# Designing a minibinder against cyanobacterial UreE

UreE is an accessory protein that helps deliver nickel to urease, and the target here was a UreE sequence from Cyanobacteriota. The site was a patch of β-strands and adjoining loops, faced by helices 3 and 4 of a 69-residue minibinder. All structures and effects described here were computed, and binding was never measured.

Target sequence: MALELTHRLPPNEQTIAHFSLSLTAEERTRSRHYFETAEGQGLYLRLPRGTMLRHGDLLRSSDEVTWVRILAKPEPVMTVMAHTPLDLLRGAYHLGNRHVPLEVKATYLRLSPDPVLRVMLDQLGLHVIETIAPFEPETGAYGHSPAHSHEPEHTRDRQHRP

Starting binder: DRYERALRRVARELGADLGELEEFRRRQPRFARIFRKNFLSALEAGDRQAQAELLEVFEQAMARWLAQR

Here is the predicted structure of the unmutated complex.
């Protein structure tokens, strides 16, 4: 029997969750979707459209008695390192300019694997390592997902708007 | 010294010995050099958060290398 999850609340370590739901970054963009927990518990997410789920978020069932905690599932990522902080900043600028969902840290960047972007990053003098890790891209002013970045149309003209 | 101790701890957590740590660094020389530069800089700055984050990256990279051998 599937549960309907209708409310999202920020992380609270004092709340005891009945289930955990481990989701990739792309899956955490799906606010109206069906998922199953590792135990096989079905969950219907019925959150407002555009709701972005983050690691530690709590979802509450429609009858208010069941809690589910969202976890960032380790997934294939490109982790990017640089010889200098300036080079890393330039990498983040170029990736952001292309609307790439990006996790930003002081000493590395992280993004979903993309062979074209790997070539660009190599040409910028950055070192790209493929790892398995949780991926939590910045919430940006753009709000774009990787799916929007792969539209078949002339994306350069559309991406000139900030 | 602190750099080498930190890496030996990561290797132990992965169930790897010192020979495997040395082989990983030898087989991934660009990563090893860029990691070392960044980690030594974080040590010099006393930046504990950066140190921890960089060690997680090292662990993830080494774990993947070990799984692919």
């Amino acid at each position: 029997m599937a549960l309907e999850l209708t409310h999202r609340l920020p992380p609270n370590e004092q709340t005891i969750a009945h289930f955990s739901l481990s989701l990739t970054a792309e899956e955490r963009t799906r606010s109206r979707h069906y998922f199953e927990t590792a135990e096989g518990q079905g969950l219907y997410l019925r959150l407002p459209r555009g709701t972005m789920l983050r690691h530690g978020d709590l979802l509450r069932s429609s009858d208010e008695v069941t809690w589910v905690r969202i976890l960032a599932k380790p997934e294939p990522v490109m982790t990017v390192m640089a010889h200098t902080p300036l080079d890393l900043l330039r990498g983040a600028y170029h990736l952001g300019n292309r609307h790439v969902p990006l996790e930003v840290k002081a000493t590395y960047l992280r993004l979903s694997p993309d062979p074209v972007l790997r070539v660009m990053l190599d040409q910028l003098g950055l070192h790209v390592i493929e790892t398995i890790a949780p991926f939590e891209p910045e919430t940006g002013a753009y709000g774009h997902s990787p799916a929007h970045s792969h539209e078949p149309e002339h994306t350069r003209d559309r991406q000139h708007r900030p | 010294d602190r750099y080498e101790r930190a890496l030996r701890r990561v290797a132990r957590e992965l169930g790897a010995d010192l020979g495997e740590l040395e082989e990983f660094r030898r087989r991934q020389p660009r990563f090893a050099r860029i990691f070392r530069k960044n980690f030594l800089s974080a040590l010099e700055a006393g930046d504990r958060q950066a140190q921890a984050e960089l060690l997680e990256v090292f662990e993830q990279a080494m774990a993947r290398w070990l799984a692919q051998r």

Each mutant was compared with the parent sequence, meaning the best design at that point. Substitutions were always in the binder, and every residue numbered above 69 belongs to the target.

## The two ends of the helix 4 contact

R64K scored far below the parent sequence. The binder's Arg64 had formed a salt bridge with target Glu130 and rested against Thr131, whereas lysine made only a hydrogen bond to the Glu130 backbone. Binder residues Phe31, Ile34 and Val57 also lost contacts, although Glu53 and Gln60 gained some. Keeping the positive charge did not preserve the interactions.

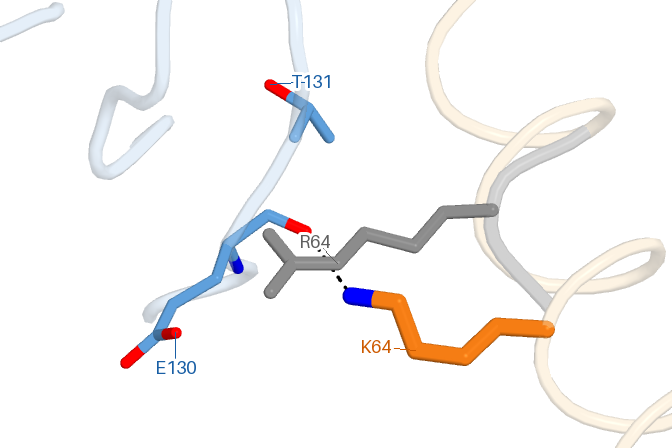
R64K beside target Glu130 and Thr131, with the old side chain in gray, the new one in orange and target residues in blue. Only one of the repeated predictions is pictured each time, with dashes for its possible hydrogen bonds; a bond that most other predictions lack is treated as absent in the text.

R64W was predicted to be neutral. Tryptophan also gave up the salt bridge and bonded to the Glu130 backbone, but it lay against target Thr131 and Ile132. This suggested that packing along the strand could matter more than charge at position 64. Arginine stayed for the time being.

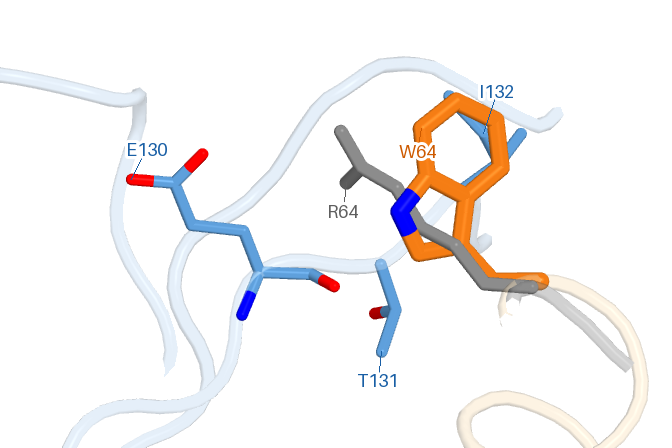
R64W with target Glu130, Thr131 and Ile132.

For E53I, predicted binding was much weaker. The binder's Glu53 had only grazed target Lys105 and Tyr108, yet with isoleucine the binder could not be placed reliably. Such light contacts did not explain the loss, though a polar side chain may be needed here.

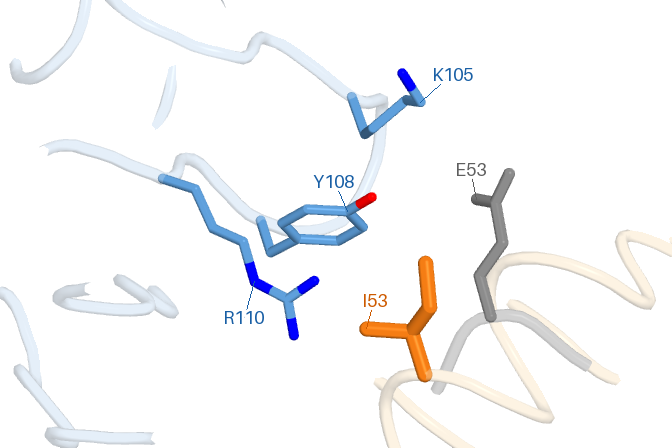
E53I near target Lys105, Tyr108 and Arg110.

## Around target Met81 and Arg110

I34L was predicted to be strongly deleterious. In helix 3, Ile34 had nestled among target Met81, His83 and His127. Leucine kept these neighbors and added Ala82, but the binder's Phe31 lost Met81 and His127, and Leu54 lost Thr107. New contacts from Glu53 and Val57 did not compensate. Moving the side-chain branch outward by one carbon apparently disturbed the surrounding fit.

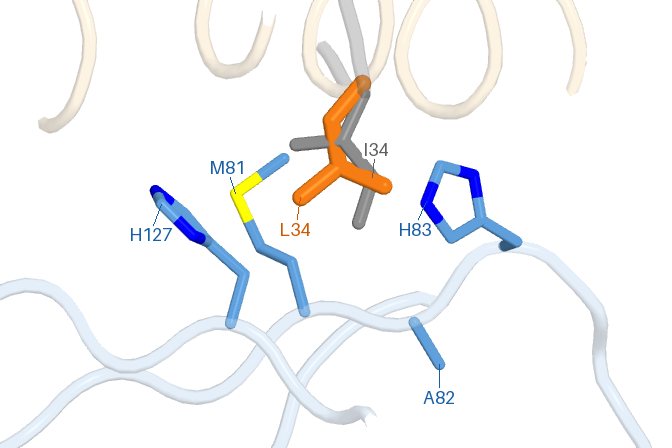
L34 of the I34L mutant among target Met81, Ala82, His83 and His127.

The predicted effect of L54W was strongly negative. Leu54, in helix 4, had leaned on target Thr107. Tryptophan reached Met81 as well, while the binder's Asn38 lost its contact with that methionine and Glu53 gained a hydrogen bond to Thr107. The large ring may have crowded the space between the binder's helices.

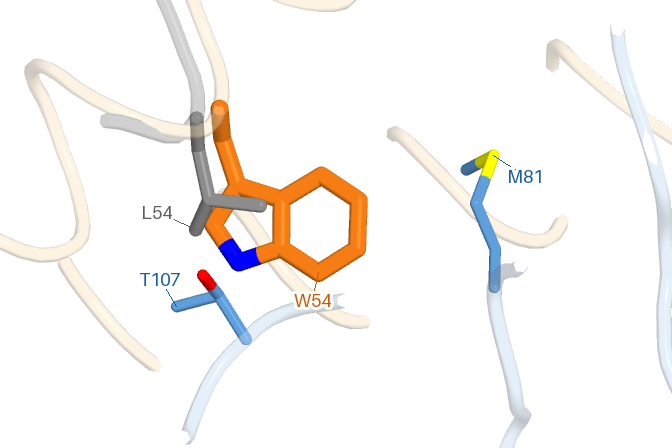
L54W with target Met81 and Thr107.

Q60E scored about level with the parent sequence and was not kept. The hydrogen bond from binder Gln60 to target Arg110 became a salt bridge, and packing against Thr131 and Ala133 persisted. Arg64 lost its packing against Glu130. Amide and carboxylate seemed equally acceptable partners for the target's arginine.

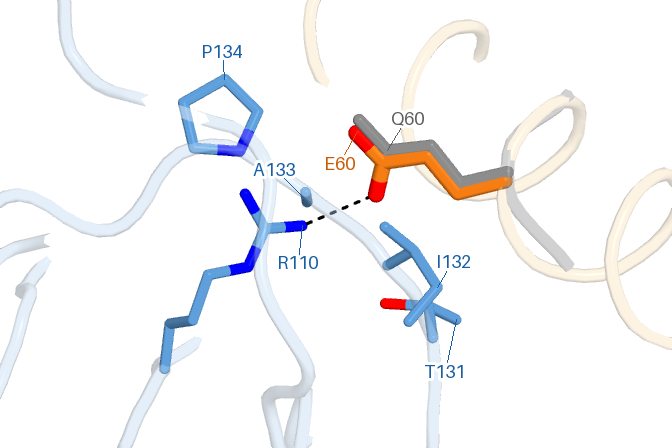
Q60E with target Arg110 and the stretch from Thr131 to Pro134.

## Helix 3 and the target's His83 loop

N38R was predicted to be beneficial and became the parent sequence. The binder's Asn38 had touched target Met81 and hydrogen-bonded to the Ala82 backbone. Arginine kept that bond and traded Met81 for Pro85, just past the loop. Meanwhile, binder Glu53 gained hydrogen bonds to the backbone of target Ala106 and Thr107 and to the Thr107 side chain. The longer residue may thus have helped both directly and by settling helix 4.

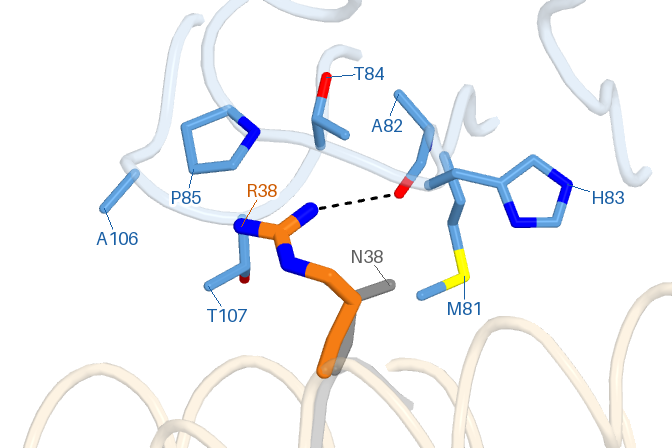
N38R with target Met81 through Pro85, Ala106 and Thr107.

With R38H, predicted binding was far weaker. Histidine still bonded to the Ala82 backbone, but it sat against target Met81 and Thr107 instead of Pro85, and the new hydrogen bonds of binder Glu53 disappeared. Since asparagine, arginine and histidine all bonded to Ala82, arginine's advantage probably lay in its reach or its effect on Glu53.

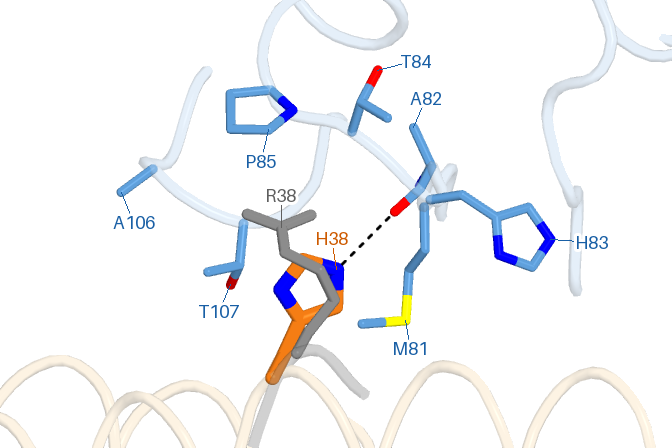
R38H with target Met81 through Pro85, Ala106 and Thr107.

I34F scored below the parent sequence. Phenylalanine retained isoleucine's contacts with target Met81, His83 and His127 and added Ala82 and Leu126, while binder Phe31 gained a backbone hydrogen bond with His127. These additions did not explain the decline. As with leucine, touching more of the target was no guarantee of a better fit.

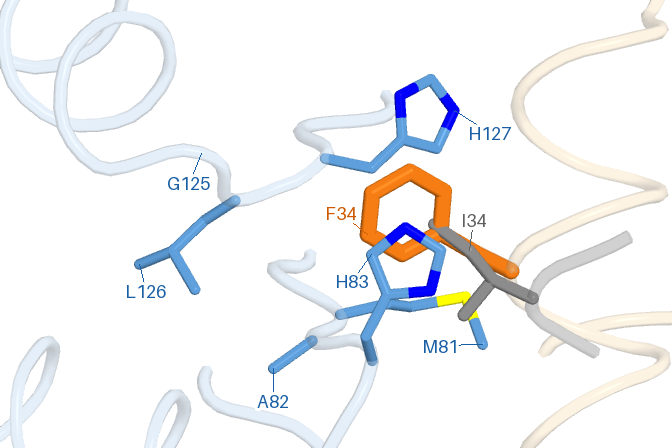
I34F between target Met81 through His83 and Gly125 through His127.

## The edges of the site

E56R had a positive predicted effect and was carried forward alongside Arg38. The binder's Glu56, in helix 4, had only brushed target Tyr108, and arginine made no lasting contact with the target. Direct contacts therefore did not account for the gain. The charge reversal may have altered the binder's own helix or its longer-range electrostatics.

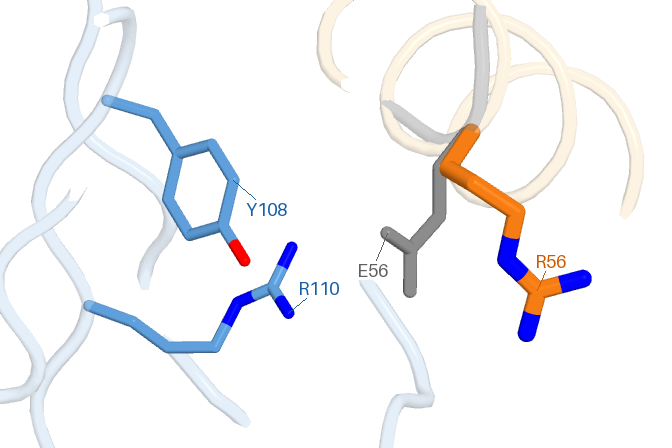
E56R near target Tyr108 and Arg110.

R38N, which restored the starting residue, scored far below the parent sequence. Asparagine kept the Ala82 bond but exchanged target Pro85 for Met81. Binder Glu53 lost its contact with Lys105 and its bond to the Thr107 backbone, forming a salt bridge with Arg110 instead. Among other shifts, binder Phe35 gained Met81 as Phe31 lost it. Again, position 38 appeared coupled to Glu53.

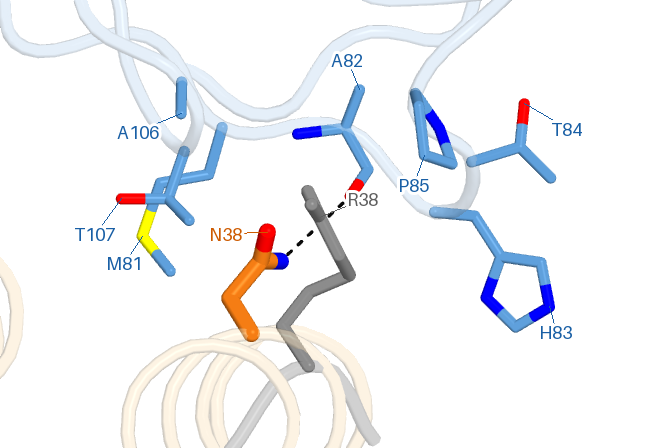
R38N with target Met81 through Pro85, Ala106 and Thr107.

Predicted binding was weaker for R30H. In this parent sequence, Arg30 of helix 3 formed a salt bridge with target Asp122, hydrogen-bonded to the backbone of Gly125 and Leu126, and lay against His127. Histidine kept only the His127 contact, and a bond gained between binder Lys37 and the His83 backbone did not make up the difference. The short, largely uncharged ring probably could not replace arginine's far-reaching hydrogen-bond donors.

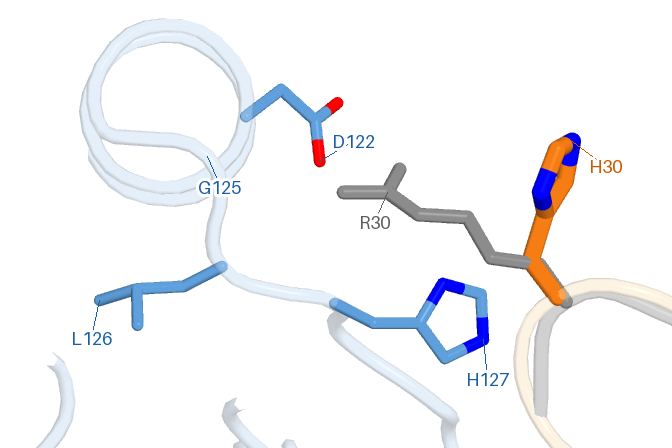
R30H with target Asp122, Gly125, Leu126 and His127.

E53F was predicted to be highly deleterious. The binder's Glu53 now touched target Lys105 and hydrogen-bonded to both the backbone and side chain of Thr107. Phenylalanine could make no such side-chain bonds, and the modelled complex had no dependable arrangement. Together with the isoleucine result, this suggested that the loop disfavored a hydrophobic partner here.

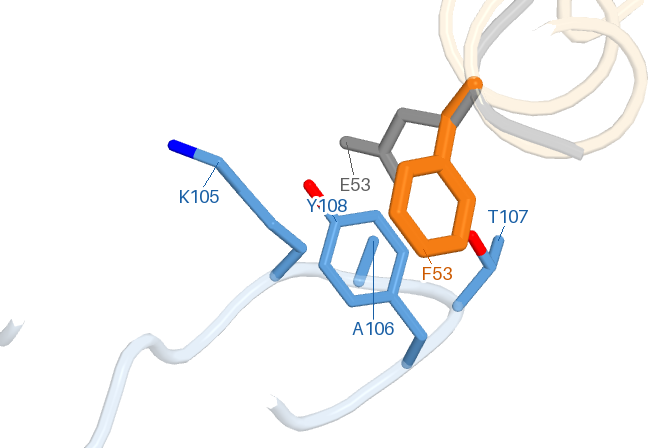
E53F, laid onto the parent sequence's pose, beside target Lys105 through Tyr108.

## Along the target strand from His127 to Ala133

Q60E, made in the parent sequence carrying N38R/E56R, was again predicted to be neutral. Glutamate turned the hydrogen bond with target Arg110 into a salt bridge and stayed against Thr131 and Ala133. However, binder Arg64 lost its salt bridge with Glu130, and Ala61 lost Ile129. The gain and losses may have offset each other, and Gln60 was retained.

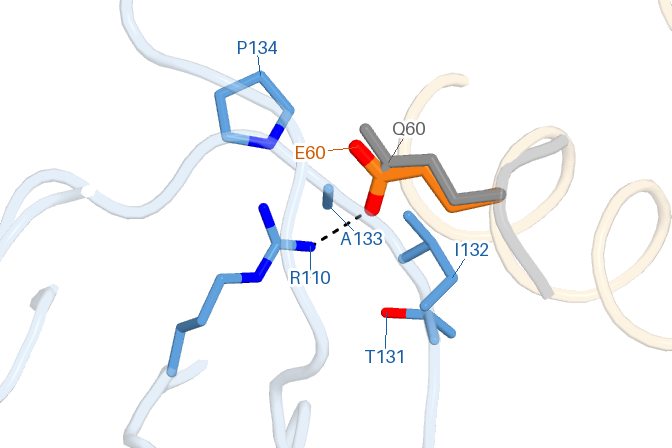
Q60E with target Arg110 and Thr131 through Pro134.

I34W had a strongly negative predicted effect. The binder's Ile34 had been fitted among target Met81, Ala82, His83 and His127, and with tryptophan no convincing placement emerged. Bulk was a plausible cause, but leucine had also fared badly and is no larger than isoleucine. Shape therefore seemed the better explanation across all three replacements.

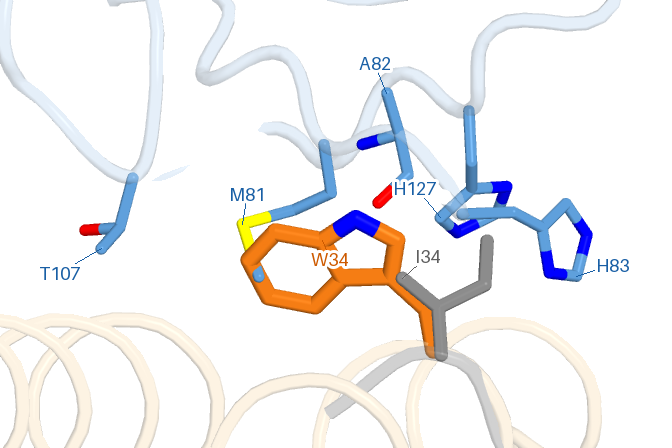
I34W, laid onto the parent sequence's pose, with target Met81, Ala82, His83, Thr107 and His127.

R64T scored above the parent sequence and replaced it. Arg64 had lain along target Glu130, Thr131 and Ile132, with a salt bridge to the glutamate. Threonine gave up Glu130, stayed against Thr131 and hydrogen-bonded to the Ile132 backbone. Binder Gln28 gained a contact with Ile129, while Val57, Gln60 and Ala61 lost some packing. Threonine and tryptophan both kept Thr131 and engaged Ile132, whereas lysine did neither, so close contact with this part of the strand probably outweighed charge.

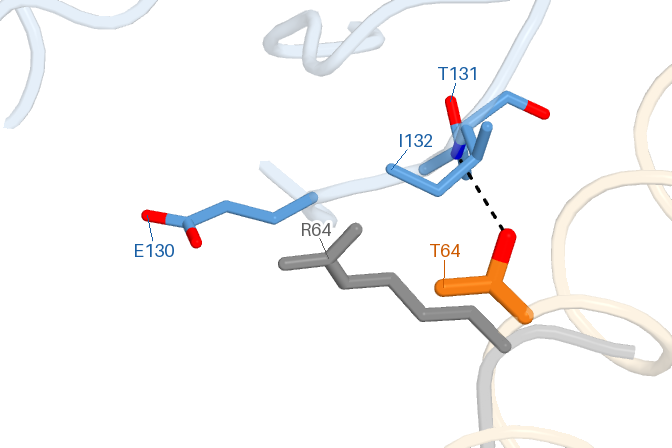
R64T with target Glu130, Thr131 and Ile132.

A61L was predicted to be deleterious. Ala61, in helix 4, had only skimmed target Ile129 and Thr131, and leucine pressed against both. In exchange, binder Gln28 lost Ile129, Phe31 lost His127, and Glu53 lost its packing against Thr107. Filling this small gap may have pushed other parts of the binder out of position.

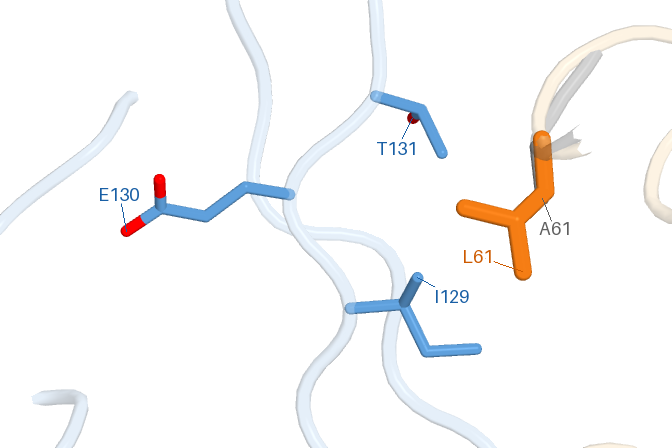
A61L with target Ile129, Glu130 and Thr131.

## The whole interface

The best design overall carried N38R/E56R/R64T. It scored far above the starting binder, and its interface was predicted with confidence.

Final binder: DRYERALRRVARELGADLGELEEFRRRQPRFARIFRKRFLSALEAGDRQAQAELLRVFEQAMATWLAQR

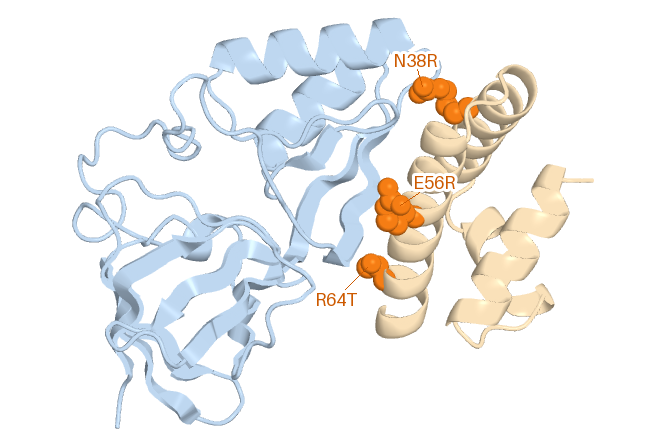
The final complex, with the target in pale blue, the binder in pale orange and the side chains that differ from the start as orange spheres.

On helix 3, the predictions favored a hydrophobic center with a long, basic residue on each side. Binder Phe31, which was never varied, covered target Met81, His127 and Ile129, and Ile34 fitted among Met81, Ala82, His83 and His127. Arg30 bonded to the Gly125 backbone, while Arg38 bonded to the Ala82 backbone and reached Pro85.

On helix 4, they favored glutamate at 53 for hydrogen bonds to target Ala106 and Thr107, leucine at 54 against Thr107, and a small residue at 61. Position 60 accepted either glutamine or glutamate opposite Arg110. Position 64 did best with threonine, whose small polar side chain suited the strand at Thr131 and Ile132. Arginine was preferred to glutamate at 56, for reasons the contacts left open.

The predictions argued against hydrophobic residues at 53, shorter replacements for the arginines at 30 and 38, lysine at 64, leucine or aromatic rings at 34, and extra bulk at 54 or 61. On this surface, they favored close shape matching and hydrogen bonds to the target's backbone over simply adding packing or salt bridges.